Designing a minibinder against a putative bacterial GTP-binding domain protein

The target is a putative GTP-binding domain protein from bacteria.

Target sequence: MIKHKVVMLGMWGVGKTSLVQRFVNSIYDDRYHSTLGVKVDKKVILLGGEQVTLLLWDIAGAEDQFSVPLHYLHGASGYLIVIDGTRKASLECALELVRIVEENLGQIPYVPIINKSDLTWEVSLDEVIFHLGQGRRVFESSAKTGDQVEDAFLELARAL

Starting binder sequence: QEPMTEEELVQRMKEKAKEHKKENPSIDSITVDVKFSENSVYVRVSITTTDKEKAEELIQEFFKEILDLLDYFLMQ

Predicted complex (target, then binder):
């Protein structure tokens, strides 16, 4: 029995899975499929002896989208803007997200954070400070080590 | 008024999905999946439709209603 490894190549979203299903199952599916997700995390912190509850709203896969559902922003008191230090394109995405928030909610508090400080960065800290650090501290964090994560959330919470 | 339970939240979200399917014959399926953990909740909405031009509008309207329910539940 001869076996061959076959790989599907192409930009994501070009229909590779649909072609495989058509070939394997002799099925063409012209249905349009759409999915949106959100995760909300609850964190209780202490500010000046008083408990503050943060409801942290996160769109699943947000870094893969330039289009934010505008209703998602409704009622936001502030936000964290997260940049993947290993991926230059994440800075461009972050800048566009800041513009979208400002267009819809005006100037609300935010904290820039460059994640993956445990890895070699492609993103320049000086470039992030230039674009996002005007009057605010830019944090460098690692979800792996926990560095500066709490400090960034506390900085945002103080500005709310 | 008594706080909404997790089970009631899920039921109301599923009822919204049924309403959208009833109002929009082009919808083949519309679902909401909810997963609770100790300090978090994850919600995913999905739609399958024959109406490509309306697909984005339909999921955005549905998601808006789901976000409103979730916000109410979390802020109670």
């Amino acid at each position: 029995m001869i076996k061959h490894k076959v790989v599907m190549l192409g930009m994501w979203g070009v229909g590779k899975t649909s072609l495989v299903q058509r070939f394997v199952n002799s099925i063409y599916d012209d249905r349009y499929h759409s999915t949106l997700g959100v995760k909300v995390d609850k964190k209780v912190i202490l500010l000046g002896g008083e408990q503050v509850t943060l409801l942290l709203w996160d769109i699943a896969g947000a870094e893969d989208q330039f289009s934010v559902p505008l209703h998602y922003l409704h009622g936001a008191s502030g936000y964290l803007i997260v940049i993947d230090g290993t991926r230059k394109a994440s800075l461009e995405c972050a800048l566009e997200l800041v513009r979208i928030v400002e267009e819809n909610l005006g100037q609300i508090p935010y904290v820039p954070i460059i994640n993956k400080s445990d890895l070699t960065w492609e993103v320049s800290l000086d470039e992030v400070i230039f674009h996002l650090g005007q009057g605010r501290r830019v944090f460098e964090s690692s979800a792996k080590t926990g560095d500066q994560v709490e400090d960034a959330f506390l900085e945002l919470a103080r500005a709310l | 008024q008594e706080p909404m339970t997790e089970e009631e939240l899920v039921q109301r979200m599923k009822e919204k999905a049924k309403e959208h399917k009833k109002e929009n014959p082009s919808i083949d399926s519309i679902t909401v999946d909810v997963k609770f953990s100790e300090n978090s909740v994850y919600v995913r909405v999905s739609i399958t439709t024959t109406d490509k031009e309306k697909a984005e509008e339909l999921i955005q309207e549905f998601f808006k209603e789901i976000l409103d329910l979730l916000d109410y539940f979390l802020m109670q």

All structures and binding outcomes here are computed predictions, with no laboratory measurement behind them.

What does L70K do in the binder's second helix?

Prediction: It is predicted to impair binding severely. The binder's Leu70 rests against Trp57 on a target strand, whereas the lysine mutant has no reliable modelled placement on the target. A charged side chain probably suits this aromatic surface poorly. The starting sequence remains the working design.

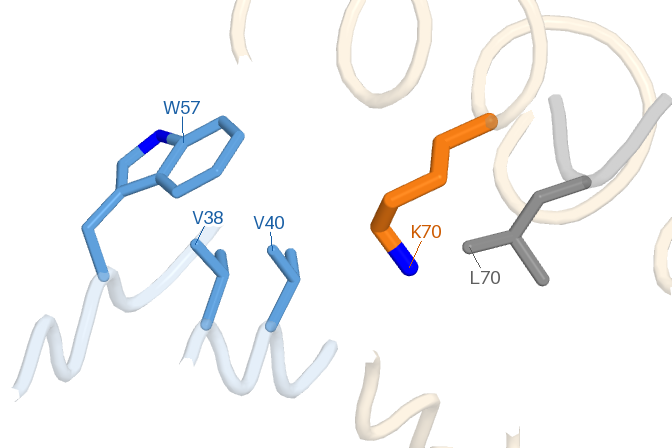
Close-up of L70K near the target's Val38, Val40 and Trp57, with the old side chain in gray, the new one in orange and target residues in blue. Throughout, dashed lines are the polar contacts of just the one model drawn; a bond that most other predictions lack is treated as absent in the text.

How does E65D+D71H, in the same helix, fare?

Prediction: This pair is predicted to improve binding and becomes the working design. Binder position 65 makes no lasting contact with the target as either glutamate or aspartate. At position 71, aspartate lies against the target's Trp57, while histidine touches both Trp57 and Lys5. A largely neutral ring may suit tryptophan better than a carboxylate does, but neither mutation is tested alone, so the credit cannot be assigned.

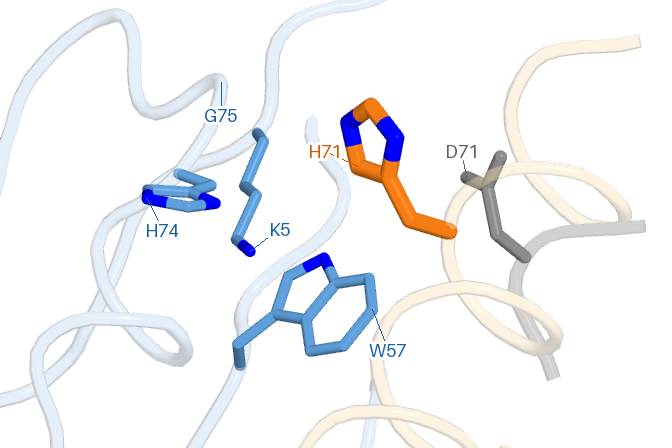
Close-up of D71H with the target's Lys5, Trp57, His74 and Gly75.

What happens with L74G, near the end of that helix?

Prediction: Binding is predicted to be impaired, so Leu74 stays. This binder leucine covers the target's Val40 and Trp57, and its backbone hydrogen-bonds to the target's Lys3. Glycine only grazes the target's Leu55, and the binder's Met75 also loses contact with Lys3. Removing the side chain probably uncovers a hydrophobic patch and loosens the helix end.

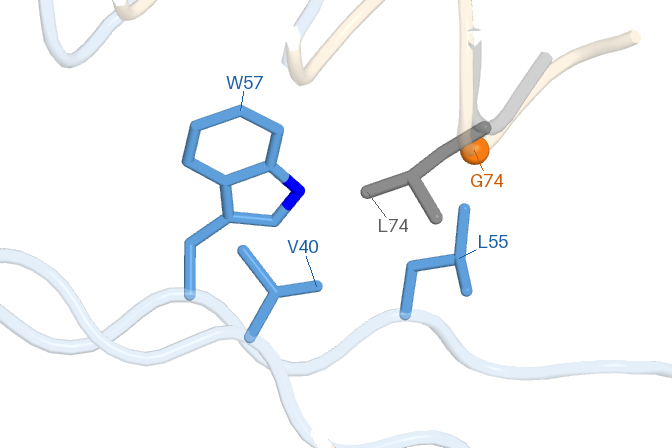
Close-up of L74G with the target's Val40, Leu55 and Trp57.

And V45L, in the binder's second strand?

Prediction: Predicted binding is essentially unchanged, and the mutation is not kept. This strand pairs with a target strand, and the binder's Val45 both shares a backbone hydrogen bond with the target's Leu36 and nestles against it. Leucine keeps the bond without the packing, suggesting that the backbone matters more here.

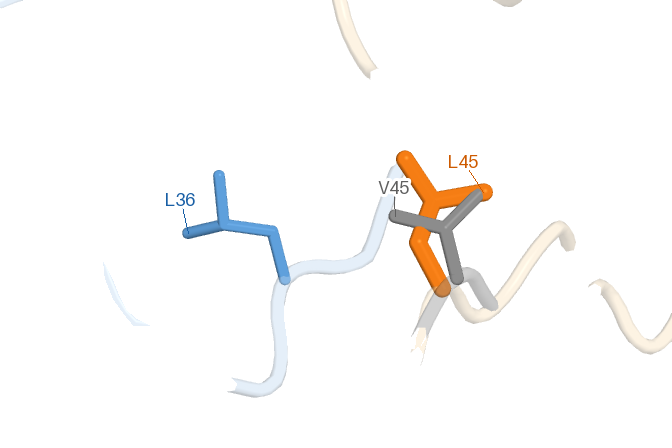
Close-up of V45L with the target's Leu36.

What is the effect of V41S+V43I, earlier in that strand?

Prediction: The mutant is predicted to impair binding greatly and is dropped. Binder positions 41 and 43 keep their backbone hydrogen bonds to the target's Val40 and Val38, respectively, but serine loses the packing that Val41 has against Val40. A small polar residue may leave a hydrophobic gap, or the larger isoleucine may crowd its neighbours. The pair does not separate these possibilities.

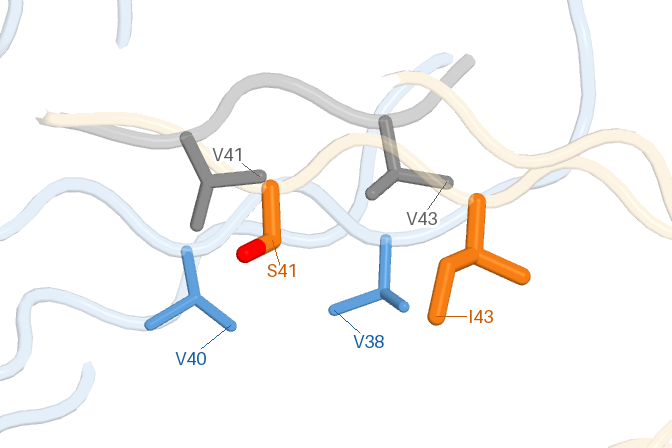
Close-up of V41S+V43I with the target's Val38 and Val40.

Does I47T+D51I change anything?

Prediction: Binding is expected to stay about level, and neither mutation is retained. At binder strand position 47, threonine keeps isoleucine's backbone hydrogen bond to the target's Ser34; both are beta-branched residues that suit strands. Binder loop position 51 only brushes the target's Tyr32, whether as aspartate or isoleucine.

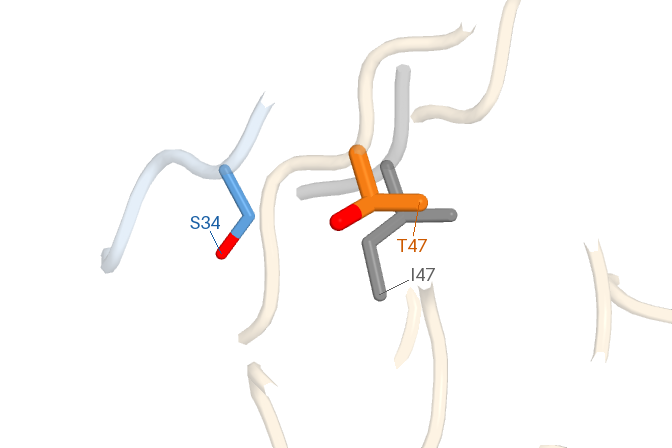
Close-up of I47T with the target's Ser34.

How does K52M affect the binder's second helix?

Prediction: It is predicted to impair binding, and the working design keeps Lys52. Lysine and methionine both lie against the target's Tyr32, so the contacts do not explain the loss. Lysine's positive charge may interact favorably with the aromatic ring, but that is conjecture.

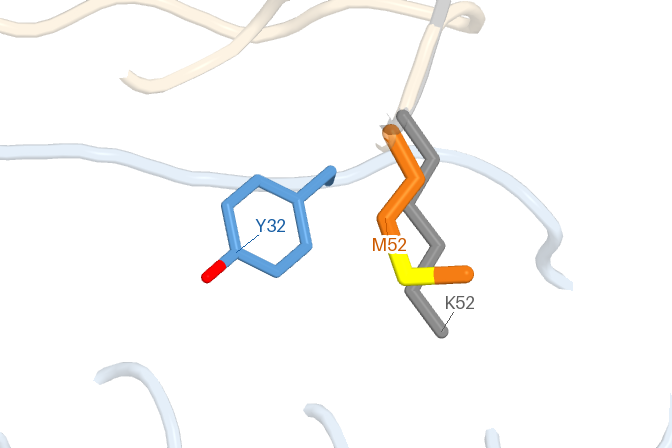
Close-up of K52M with the target's Tyr32.

What about F63L, in the middle of that helix?

Prediction: No clear change in binding is predicted, and Phe63 stays. The binder's phenylalanine spreads across the target's Leu36, Gly37, Val38 and Ile59. Leucine keeps Leu36 and reaches the target's Pro69, giving up the others. A smaller hydrophobic side chain therefore seems adequate here.

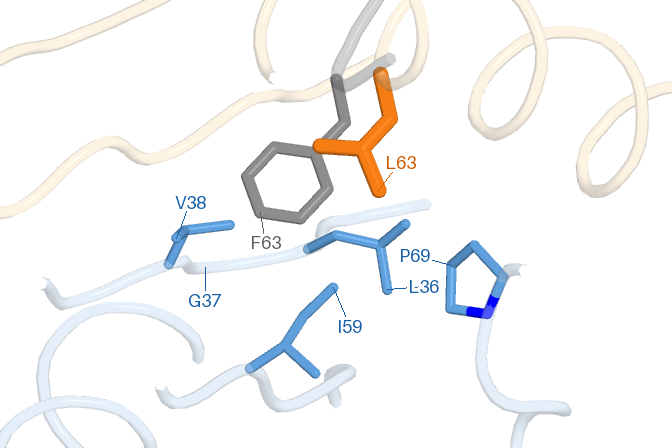
Close-up of F63L with the target's Leu36, Gly37, Val38, Ile59 and Pro69.

What follows from L67Q+H71L, further along the helix?

Prediction: Together they are predicted to impair binding sharply, and both are discarded. The binder's Leu67 sits among the target's Val38, Trp57 and Tyr72. Glutamine keeps only Trp57 of these and adds a hydrogen bond to the backbone of the target's His71. At binder position 71, leucine retains Trp57 but loses Lys5. The binder's Phe63 also parts from the target's Ile59, and its Leu74 from Trp57. A polar amide in a hydrophobic cluster is a plausible cause, though either mutation could contribute.

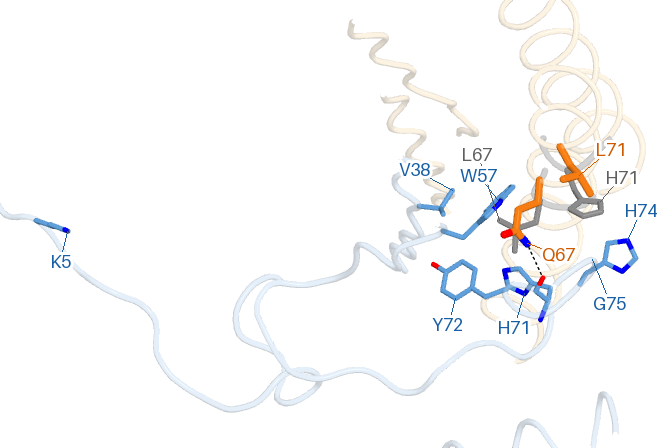
Close-up of L67Q+H71L with target residues including Lys5, Val38, Trp57, His71 and Tyr72.

How does K64Q, on the same helix, compare?

Prediction: This mutation is predicted to improve binding and joins E65D+D71H in the working design. The binder's Lys64 simply leans on His71 in a target helix. Glutamine keeps that contact, hydrogen-bonds to both the histidine's side chain and its backbone, and touches the target's Pro69, which the binder's Phe63 now reaches too. An amide can both donate and accept hydrogen bonds, which probably suits this spot better than lysine's charged tip.

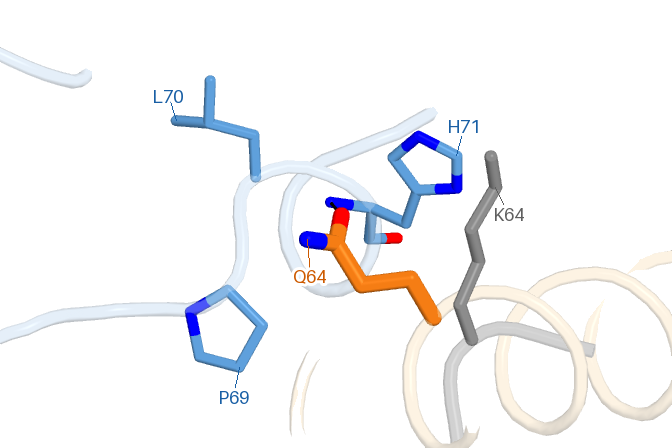
Close-up of K64Q with the target's Pro69, Leu70 and His71.

What does D28V do in the binder's first strand?

Prediction: It leaves predicted binding much as it is and is not adopted. The binder's Asp28 forms a salt bridge with Arg31 in a target loop, while valine only rests against that arginine. Elsewhere, the binder's Tyr42 and His71 gain the target's Val38 and Gly75, respectively, and binder residues 74 to 76 let go of the target's Lys3. The salt bridge appears dispensable, although these shifts may mask its contribution.

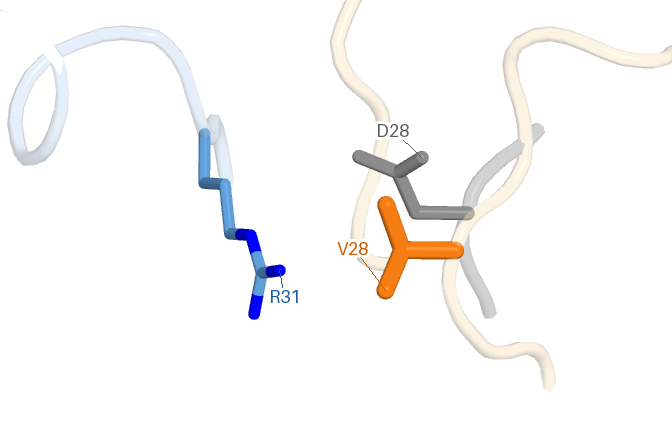
Close-up of D28V with the target's Arg31.

And I59E, in the binder's second helix?

Prediction: Glutamate here is predicted to impair binding, so the isoleucine remains. The binder's Ile59 lies across Ser34, Thr35 and Leu36 of the target strand, whereas glutamate touches only Leu36. The binder's Tyr42 gains contact with the target's Val38, but reduced packing and a charge beside leucine probably outweigh that.

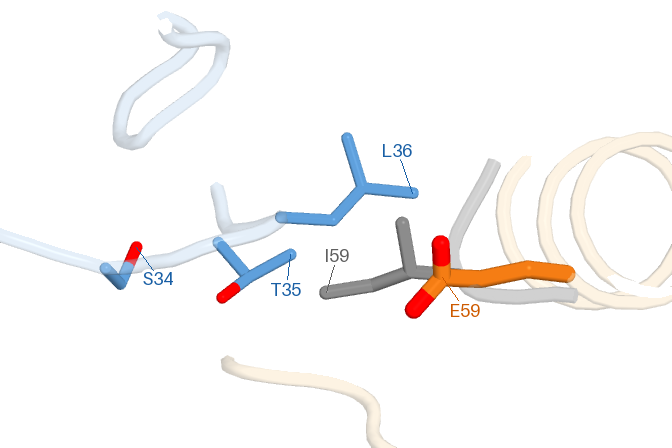
Close-up of I59E with the target's Ser34, Thr35 and Leu36.

What comes of Q60M+D68M in that helix?

Prediction: The modelled effect on binding is roughly neutral, and the pair is set aside. The binder's Met60 settles onto the target's Leu36 and Pro69, which Gln60 only skims. Its Met68 touches the target's His71 and His74 but lacks Asp68's hydrogen bond to His71, and its Gln64 loses a hydrogen bond there as well. Among other shifts, the binder's Glu56 comes close to the target's like-charged Glu63. Added packing may be offset by the poorer polar interactions.

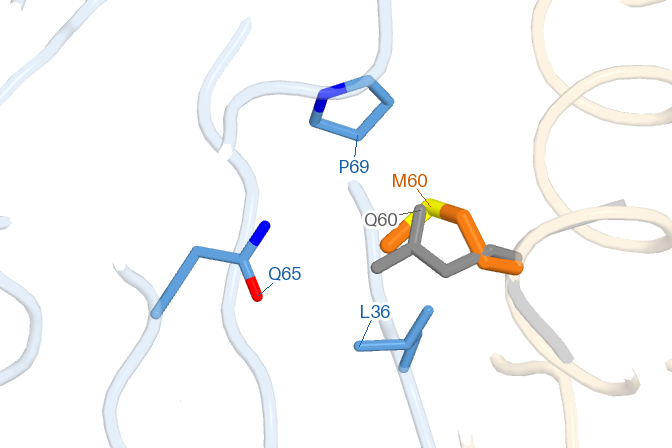
Close-up of Q60M with the target's Leu36, Gln65 and Pro69.

How does N39D+V45P, in the binder's second strand and the loop before it, perform?

Prediction: Impaired binding is predicted, and the working design stands. Aspartate keeps the backbone hydrogen bond from binder position 39 to the target's Lys42. The binder's Pro45 still bonds to the backbone of the target's Leu36 and adds a bond to Thr35, but no longer packs against Leu36. Neighbouring contacts shift, and the binder's Val41 loses its packing on the target's Val40. Since Leu45 gives up Leu36 packing without cost, proline's rigid ring and missing backbone NH are likelier explanations, though N39D may also contribute.

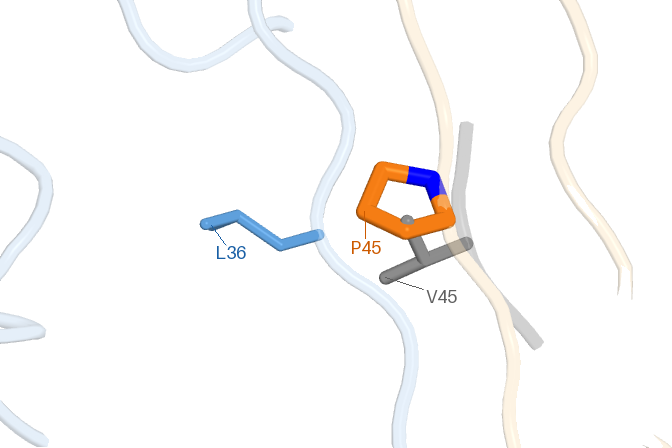
Close-up of V45P with the target's Leu36.

What happens with R44L, in the same strand?

Prediction: It is predicted to make little difference to binding and is not carried forward. Arginine and leucine at this binder position both touch the target's Phe23 and Thr35. The contact probably relies on the hydrocarbon part of the side chain more than on its charge.

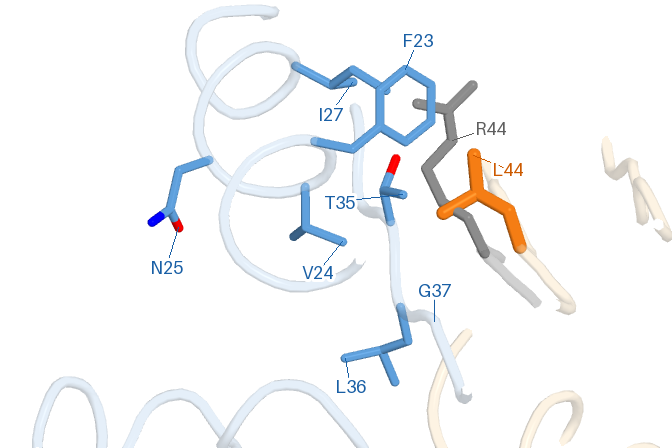
Close-up of R44L with target residues including Phe23, Ile27 and Thr35.

What does N39R do in the binder's loop?

Prediction: Predicted binding holds about steady, so Asn39 stays. Arginine preserves the backbone hydrogen bond to the target's Lys42, an interaction that needs no particular side chain. Elsewhere, the binder's Arg44 gains contacts with the target's Ser26 and Ile27, its Gln60 bonds to the backbone of the target's Ser67, and its Asp28 loses the target's Arg31, with no evident net effect.

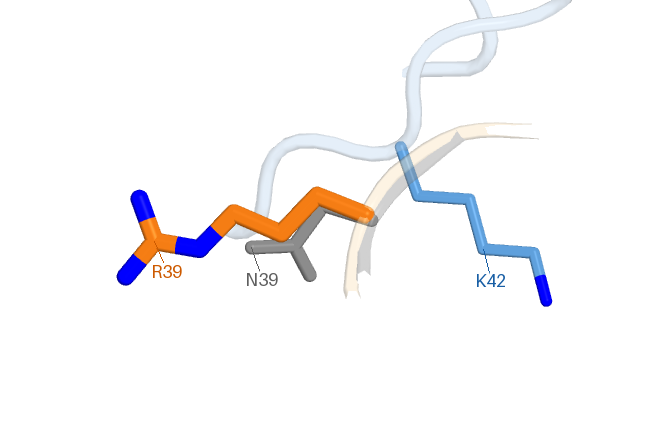
Close-up of N39R with the target's Lys42.

Which design is best overall?

It is the working design carrying K64Q+E65D+D71H, which is predicted to bind far better than the starting design and has a confidently modelled interface.

Final binder sequence: QEPMTEEELVQRMKEKAKEHKKENPSIDSITVDVKFSENSVYVRVSITTTDKEKAEELIQEFFQDILDLLHYFLMQ

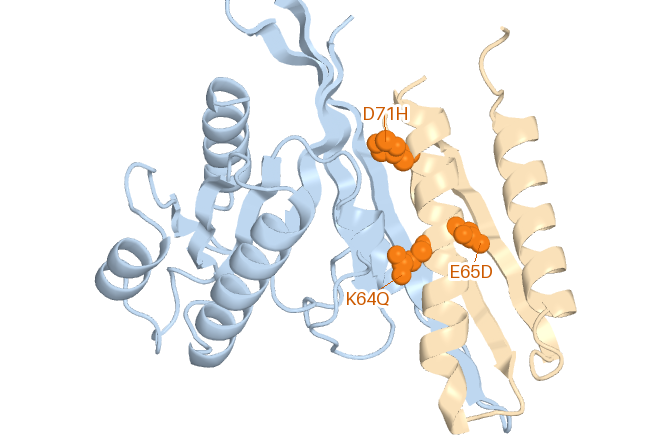
The whole final complex, with the target in pale blue, the binder in pale orange and the side chains that differ from the start as orange spheres.

What does this target want from a binder?

The predictions favor a strand that pairs backbone to backbone with the target from Tyr32 to Lys42, through binder positions 39, 41, 43, 45, 47 and 49. Valines at 41 and 43 are the safer choice, while 39, 44, 45 and 47 each accept a substitute.

Beside that strand, they favor a helix with a hydrophobic face. The binder's Ile59 and Phe63 (or leucine at 63) cover the target's Leu36, and its Leu67, Leu70 and Leu74 surround the target's Trp57, with Leu67 also on Val38 and Leu74 on Val40. Around this face, the favored binder residues are lysine at 52 against the target's Tyr32, glutamine at 64 to hydrogen-bond with the target's His71, and histidine at 71 against the target's Trp57, the last supported only together with E65D.

The predictions argue against charges at binder positions 59 and 70, glycine at 74 and methionine at 52. They also disfavor serine at 41, glutamine at 67 and proline at 45, although each of these appears only alongside another mutation.